Student: The target is an ABM domain-containing protein from Hyalangium.

Target sequence: MQDEIVYVVAKLQARAGKEEALWKLIEPLVEPTRKEKGCRSYMALRDRSSPTVLTLVEEWDTEADLNTHLALPHLQKVFAQFADLLASPPEIIRYRRLA

Starting minibinder: SAEELERLLRRLLREADKDEEEVKRLIDRIKSVVRDFGVSEEEARRADRALDALIEAIKRSFRGGEPNDPEFRVYFNIALSYLKALIRRARENQ

The predicted pose of the binder on its target:
């Protein structure tokens, strides 16, 4: 049976000088998120060419599991801080794997 | 003005999960007010982009049948963050 695996790529471009503040906001989320129901992987990546860019690459068993994650109150508080930390609104895209 | 933007934000919060067309109309009005904001054009553009992303999330949410889904709330809170920052900056320049 084809499962509903959802891949997420979230590109967070920090304002100049806010790179470490952004990481401090995101870093505490990583290990707890990996323990959430349906989280298959959750990686925080720094762009090797552009250190202002933090990318989250995620894999979830189902869209419902991802939606439960996104509804967590502490995550909503993180989103509320983005205007002060990001150079532009985040790019968050859900993907289906083709290969 | 900042006062107008605050009134529109409060209406948007009240209507966010009730009526797709009213939410879209409110967002369009908010975008118009943001474009005329004279304090920081760069911050106004960032808010405008966040509102565009919220509109796309609304379209996906209603196509998916859940007007109050968590993805909508993500983009709503992000857009709200940018709108509040714009209001704060306007008040700091008085």
């Amino acid at each position: 049976m084809q499962d509903e695996i959802v891949y997420v790529v979230a590109k967070l471009q920090a304002r100049a000088g806010k790179e470490e503040a952004l990481w401090k906001l995101i870093e505490p989320l990583v290990e707890p998120t990996r323990k959430e129901k349906g989280c298959r992987s959750y990686m925080a990546l720094r762009d090797r060419s552009s250190p202002t860019v933090l990318t989250l690459v995620e894999e979830w068993d189902t869209e419902a599991d991802l939606n439960t994650h996104l509804a967590l109150p502490h995550l909503q508080k993180v989103f509320a801080q983005f205007a002060d930390l990001l150079a532009s609104p985040p790019e968050i895209i859900r993907y289906r794997r083709l290969a | 003005s900042a006062e107008e933007l605050e009134r529109l934000l409060r209406r948007l919060l009240r209507e966010a999960d009730k009526d797709e067309e009213e939410v879209k109309r409110l967002i369009d009005r908010i975008k118009s007010v943001v474009r005329d904001f004279g304090v920081s054009e760069e911050e106004a553009r960032r808010a405008d982009r966040a509102l565009d992303a919220l509109i796309e999330a609304i379209k996906r949410s209603f196509r998916g049948g859940e007007p109050n889904d968590p993805e909508f709330r993500v983009y709503f809170n992000i857009a709200l963050s940018y709108l509040k920052a714009l209001i704060r900056r306007a008040r700091e320049n008085q």

Tutor: Every structure and effect here comes from comparing computed predictions, not from measurement.

Student: The binder's S81 hydrogen-bonds to the backbone of target A80 and A83, while its Y82 rests on A83 and P89 and bonds to the S88 backbone. Does S81->W + Y82->T make it stick better?

Tutor: No, predicted binding is far worse, with no reliable pose. Tryptophan may crowd a tight spot, or threonine may be too short to replace the ring.

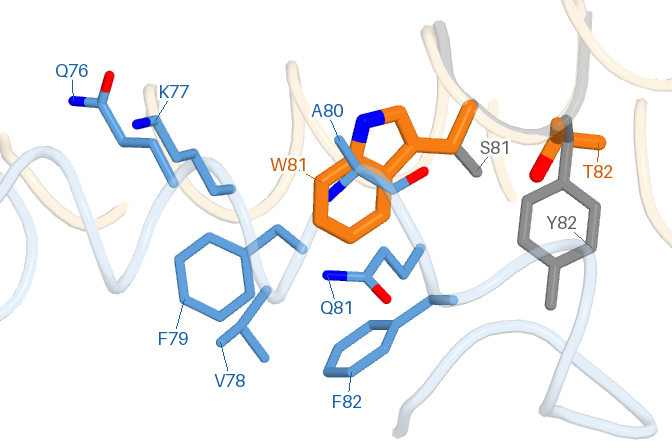
S81->W + Y82->T laid onto the earlier pose near target F79, A80 and F82, with old side chains gray, new ones orange and target residues blue. In every panel, a dashed line is a polar contact in that particular model; the description keeps to bonds found in a majority of the models.

Student: Binder G64 has no steady contact, and A85 grazes target A83 and D84. Would I regret ordering G64->R + A85->R?

Tutor: No, predicted binding improves greatly, making this the running best. R85 lies against target A83 and forms a salt bridge with D84, despite the positive R15 nearby. That bridge probably helps, since R64 makes no lasting contact, though neither change is tried alone.

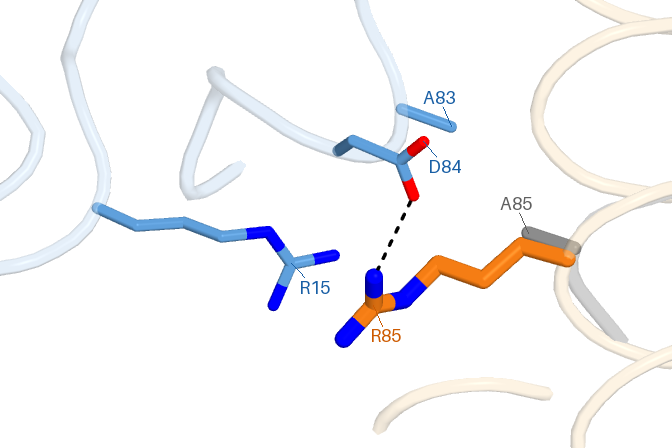
A85->R beside target R15, A83 and D84.

Student: Binder E71 forms a salt bridge with target R94, and V74 touches L70 and F79. What does E71->L + V74->A do?

Tutor: Predicted binding weakens, so neither change is kept. L71 meets target L70, I92 and R94, while A74 retains only F79. Nonpolar contact may be poor compensation for the charge pair.

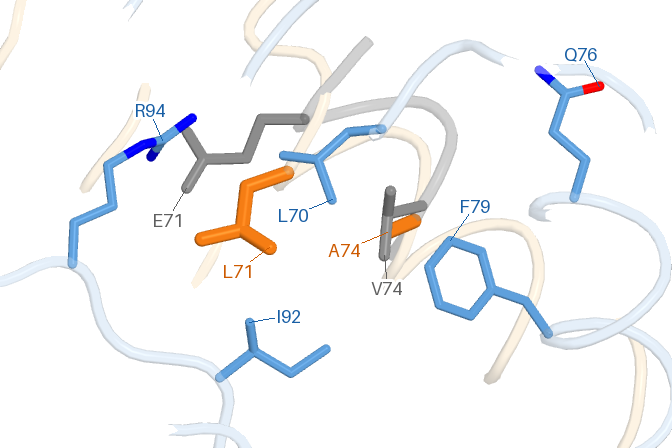
E71->L + V74->A near target L70, F79, I92 and R94.

Student: Binder R46 bonds to the backbone of target A87 near R15, A57 has no steady contact, and N77 hydrogen-bonds to Q76. With R46->K + A57->K + N77->I, is binding stronger or weaker?

Tutor: Stronger, in the prediction, and all three join the running best. K46 keeps the arginine's contacts and K57 gains none, while I77 nestles against target Q76, F79 and A80. That added nonpolar contact is the likeliest explanation.

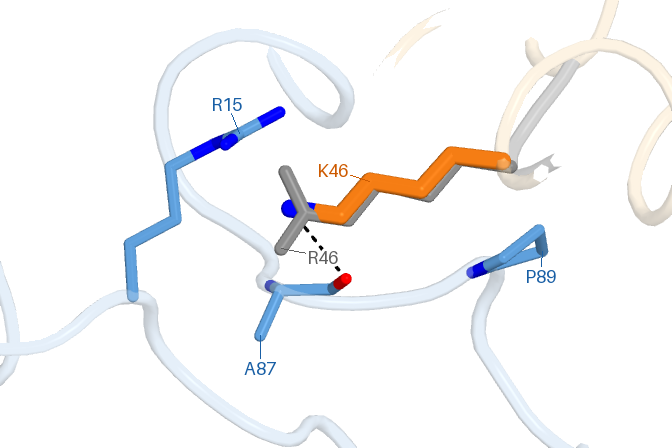
R46->K beside target R15, A87 and P89.

Student: Binder E43 pairs with target R15, and Y75 hydrogen-bonds to the I92 backbone. Is E43->W + Y75->M expected to increase affinity?

Tutor: No, a large decrease is expected, and the model cannot place the binder confidently. Tryptophan lacks the negative charge and methionine the hydroxyl, so either loss could be responsible.

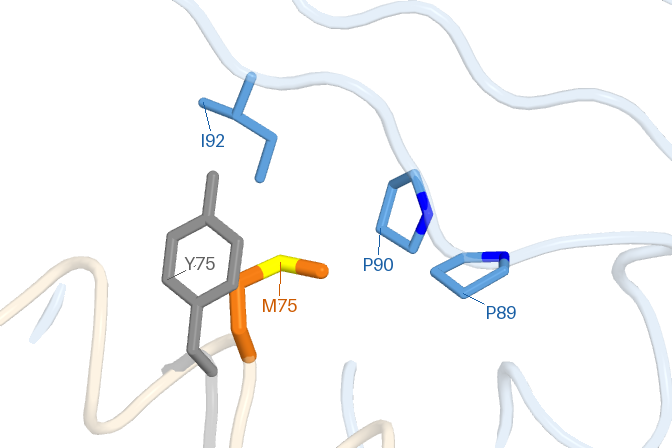
Y75->M near target P89, P90 and I92.

Student: Binder R49 and Y82 both lean on target P89, and Y82 also touches A83 and bonds to the L86 and S88 backbone. Does R49->H + Y82->E improve the grip?

Tutor: No, predicted binding is much worse, without a trustworthy pose. I suspect glutamate suits this alanine and proline surface poorly, though the histidine could contribute.

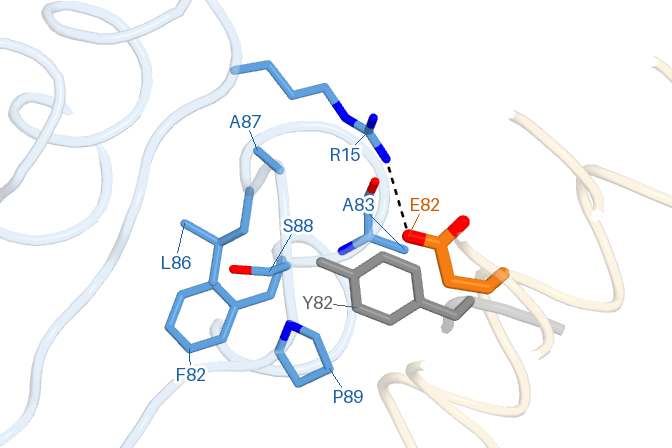
Y82->E near target A83, L86, S88 and P89.

Student: Binder K46 holds target A87, R73 skims Q76, and Y82 spans A83 to P89. Would I regret K46->R + R73->N + Y82->L?

Tutor: Probably; predicted binding gets worse. R46 bonds to the backbone of target A83 and L86 instead, N73 has no steady contact, and L82 touches only A83. Leucine may preserve some packing, but it cannot supply tyrosine's hydrogen bonds.

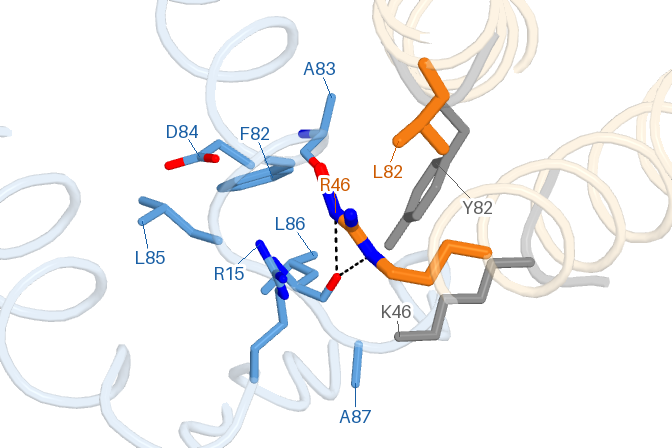
K46->R + Y82->L near target R15, A83, L86 and A87.

Student: Binder I78 sits against target F82 and P90, with K46 still at A87. What follows from K46->R + I78->L?

Tutor: Predicted binding becomes far weaker, and no dependable pose emerges. Earlier designs dock with R46, so suspicion falls on leucine, whose different branching may fit this hydrophobic patch badly.

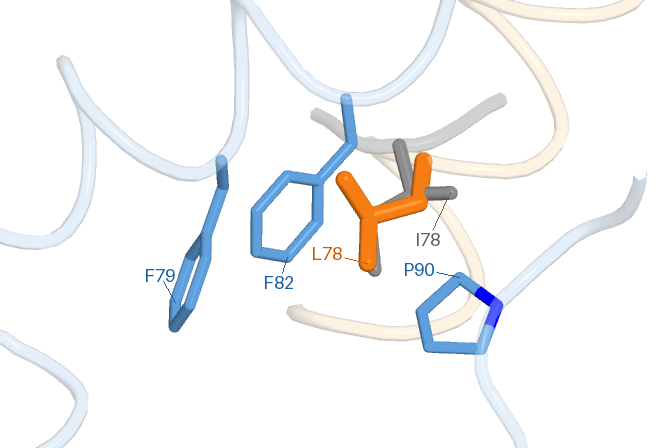
I78->L near target F79, F82 and P90.

Student: Those same two binder residues change again, along with R85, the partner of target D84. Is K46->N + I78->T + R85->E stronger or weaker?

Tutor: Far weaker, by prediction, with the pose uncertain. Glutamate could repel target D84, threonine offers less hydrophobic surface, and asparagine may fall short of A87. Their effects cannot be separated.

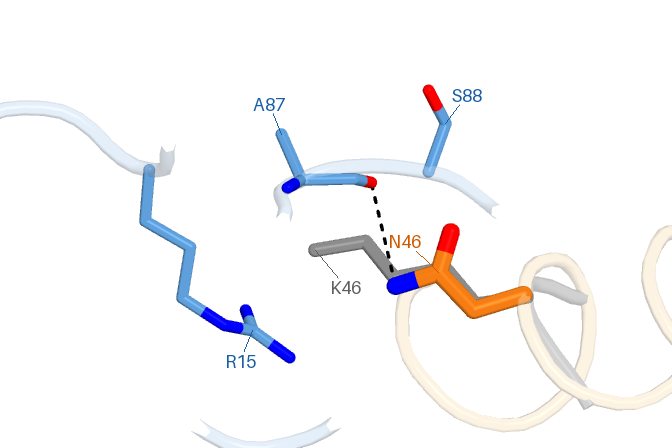
K46->N near target R15, A87 and S88.

Student: Binder Y75 bonds to the backbone of target I92, and R85 bridges to D84. Should Y75->R + R85->Q raise affinity?

Tutor: No, a steep fall is expected, with no convincing pose. Glutamine cannot form the salt bridge, and flexible arginine may be a poor substitute for a hydroxyl held on a rigid ring.

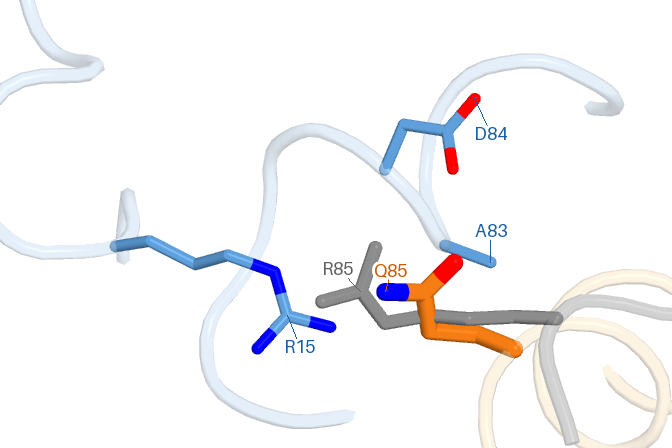
R85->Q beside target R15, A83 and D84.

Student: Binder V74 touches target L70 and F79, and Y82 reaches the loop from L86 to P89. Does V74->F + Y82->N make it stick better?

Tutor: No, predicted binding is far worse, and the placement is unreliable. Phenylalanine may be too bulky, and asparagine too short. Every replacement of binder Y82 so far accompanies a loss, though always alongside other changes.

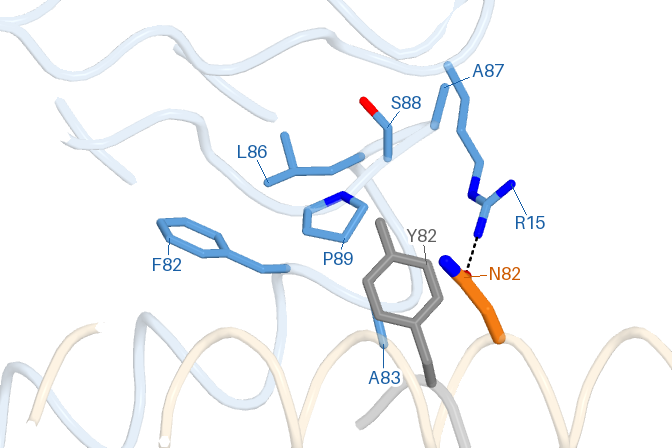
Y82->N near target A83, L86, S88 and P89.

Student: Binder V74 still meets target L70 and F79, while K84 has no steady contact. Is V74->A + K84->N an order I'd regret?

Tutor: No, predicted binding improves, and this becomes the running best. A74 touches only target F79, and N84 has no lasting partner. Elsewhere, binder R60 gains a salt bridge with target E63, though it also nears the positive R94. A smaller residue may let the binder settle differently, which would point to E71->L as the trouble in the earlier pairing with V74->A.

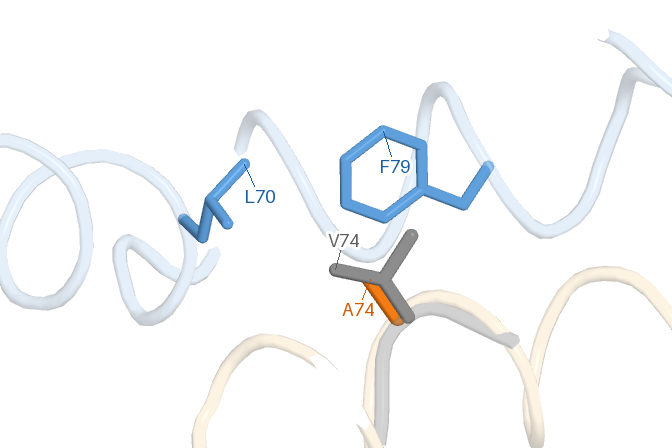
V74->A beside target L70 and F79.

Student: Binder E71 pairs with target R94, and R73 brushes Q76. What is the consequence of E71->L + R73->I?

Tutor: Predicted binding becomes much weaker. L71 again meets target L70, I92 and R94, and I73 hardly reaches Q76. Binder D69 picks up a bridge to R94, but R60 loses its bridge to E63. Both designs with L71 lose ground, suggesting that the glutamate matters.

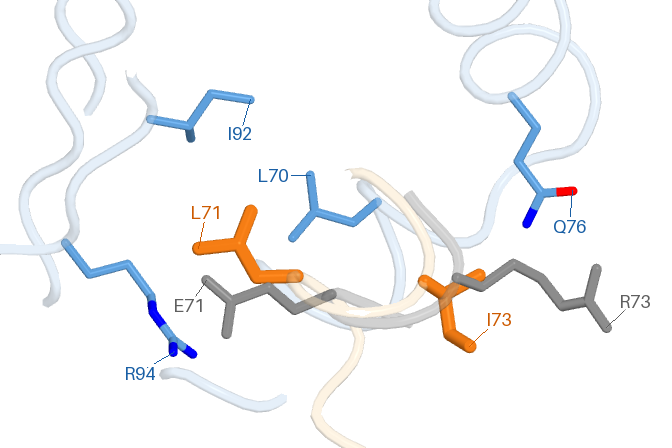
E71->L + R73->I near target L70, Q76, I92 and R94.

Student: Neither binder L13 nor D48 steadily touches the target. Is L13->R + D48->N stronger or weaker?

Tutor: Neither; predicted binding is about equal, and the running best stays. The new residues make no steady contact either, which probably explains it.

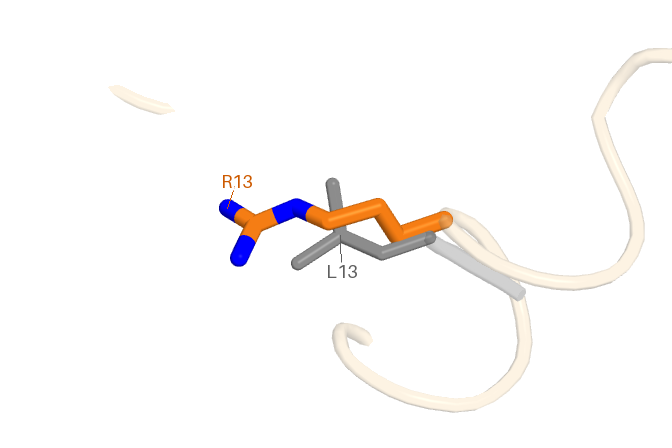
L13->R, with no target residue close enough to be drawn.

Student: Binder R49 rests on target P89, while A16 and I87 have no steady contacts. Is A16->L + R49->A + I87->M expected to increase affinity?

Tutor: No, little change is expected, and none is carried forward. A49 still touches target P89, and the other two stay out of contact. Arginine's length and charge seem dispensable here.

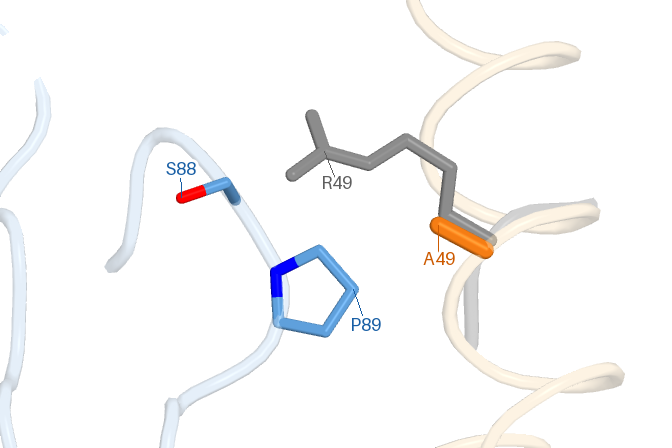
R49->A beside target S88 and P89.

Student: Binder R49 touches target P89, R73 skims Q76, and I77 covers Q76, F79 and A80. Does R49->F + R73->L + I77->Y tighten binding?

Tutor: No, predicted binding worsens. F49 and L73 keep much the same contacts, but Y77 retains only target Q76, and the bridge from binder R60 to E63 disappears. The tyrosine ring may not fit where isoleucine does.

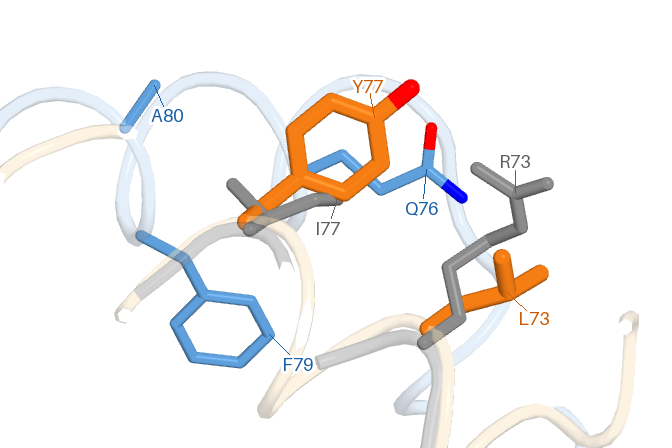
R73->L + I77->Y near target Q76, F79 and A80.

Student: Binder R49 and A50 both touch target P89, and I77 lies over Q76, F79 and A80. Would I regret R49->W + A50->L + I77->L?

Tutor: Probably; predicted binding gets far worse. W49 reaches target P89 and P90, and L50 stays on P89, but L77 keeps only Q76. Binder R64 gains a bridge to E63, while E43 loses its bridge to R15. Extra bulk around the prolines may displace the helix, and leucine seems to fit position 77 less well.

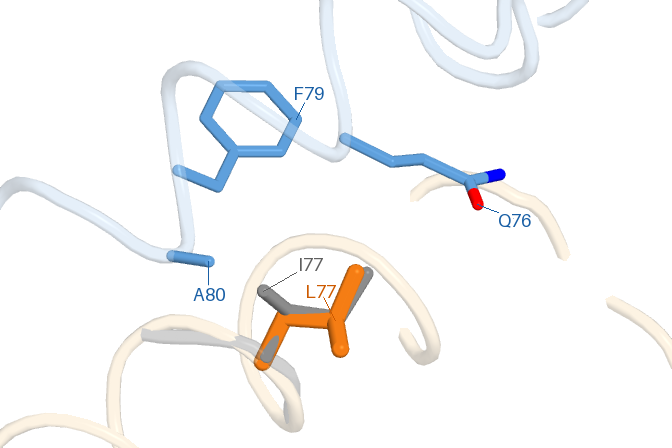
I77->L near target Q76, F79 and A80.

Student: Which design is best overall?

Tutor: The one carrying R46->K + A57->K + G64->R + V74->A + N77->I + K84->N + A85->R. It has a confidently modelled interface and is predicted to bind far better than the start.

Final sequence: SAEELERLLRRLLREADKDEEEVKRLIDRIKSVVRDFGVSEEEARKADRALDALIEKIKRSFRRGEPNDPEFRAYFIIALSYLNRLIRRARENQ

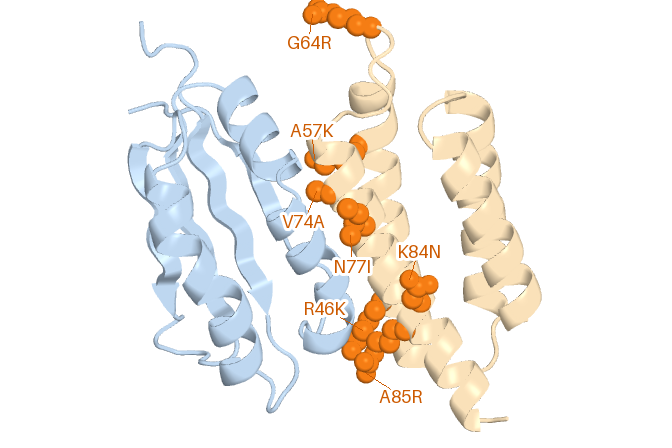
The whole final complex, with the target pale blue, the binder pale orange and side chains that differ from the start as orange spheres.

Student: What does this target want from a binder?

Tutor: The predictions favor a snug hydrophobic center on the binder's fourth helix: isoleucines at 77 and 78 against target F79, A80, F82 and P90, with small residues at 74 and 81. They favor tyrosines at binder 75 and 82, hydrogen-bonding to the target backbone at I92 and at L86 and S88, respectively. Around these sit complementary charges: binder E43 with target R15, R60 with E63, E71 with R94, and R85 and R88 with D84.

They disfavor replacing either tyrosine, swapping the isoleucines even for leucine, removing the charges at binder 71 or 85, and adding bulk at 49, 50, 74 or 81. Since the changes all come in groups, each single-position preference remains an inference.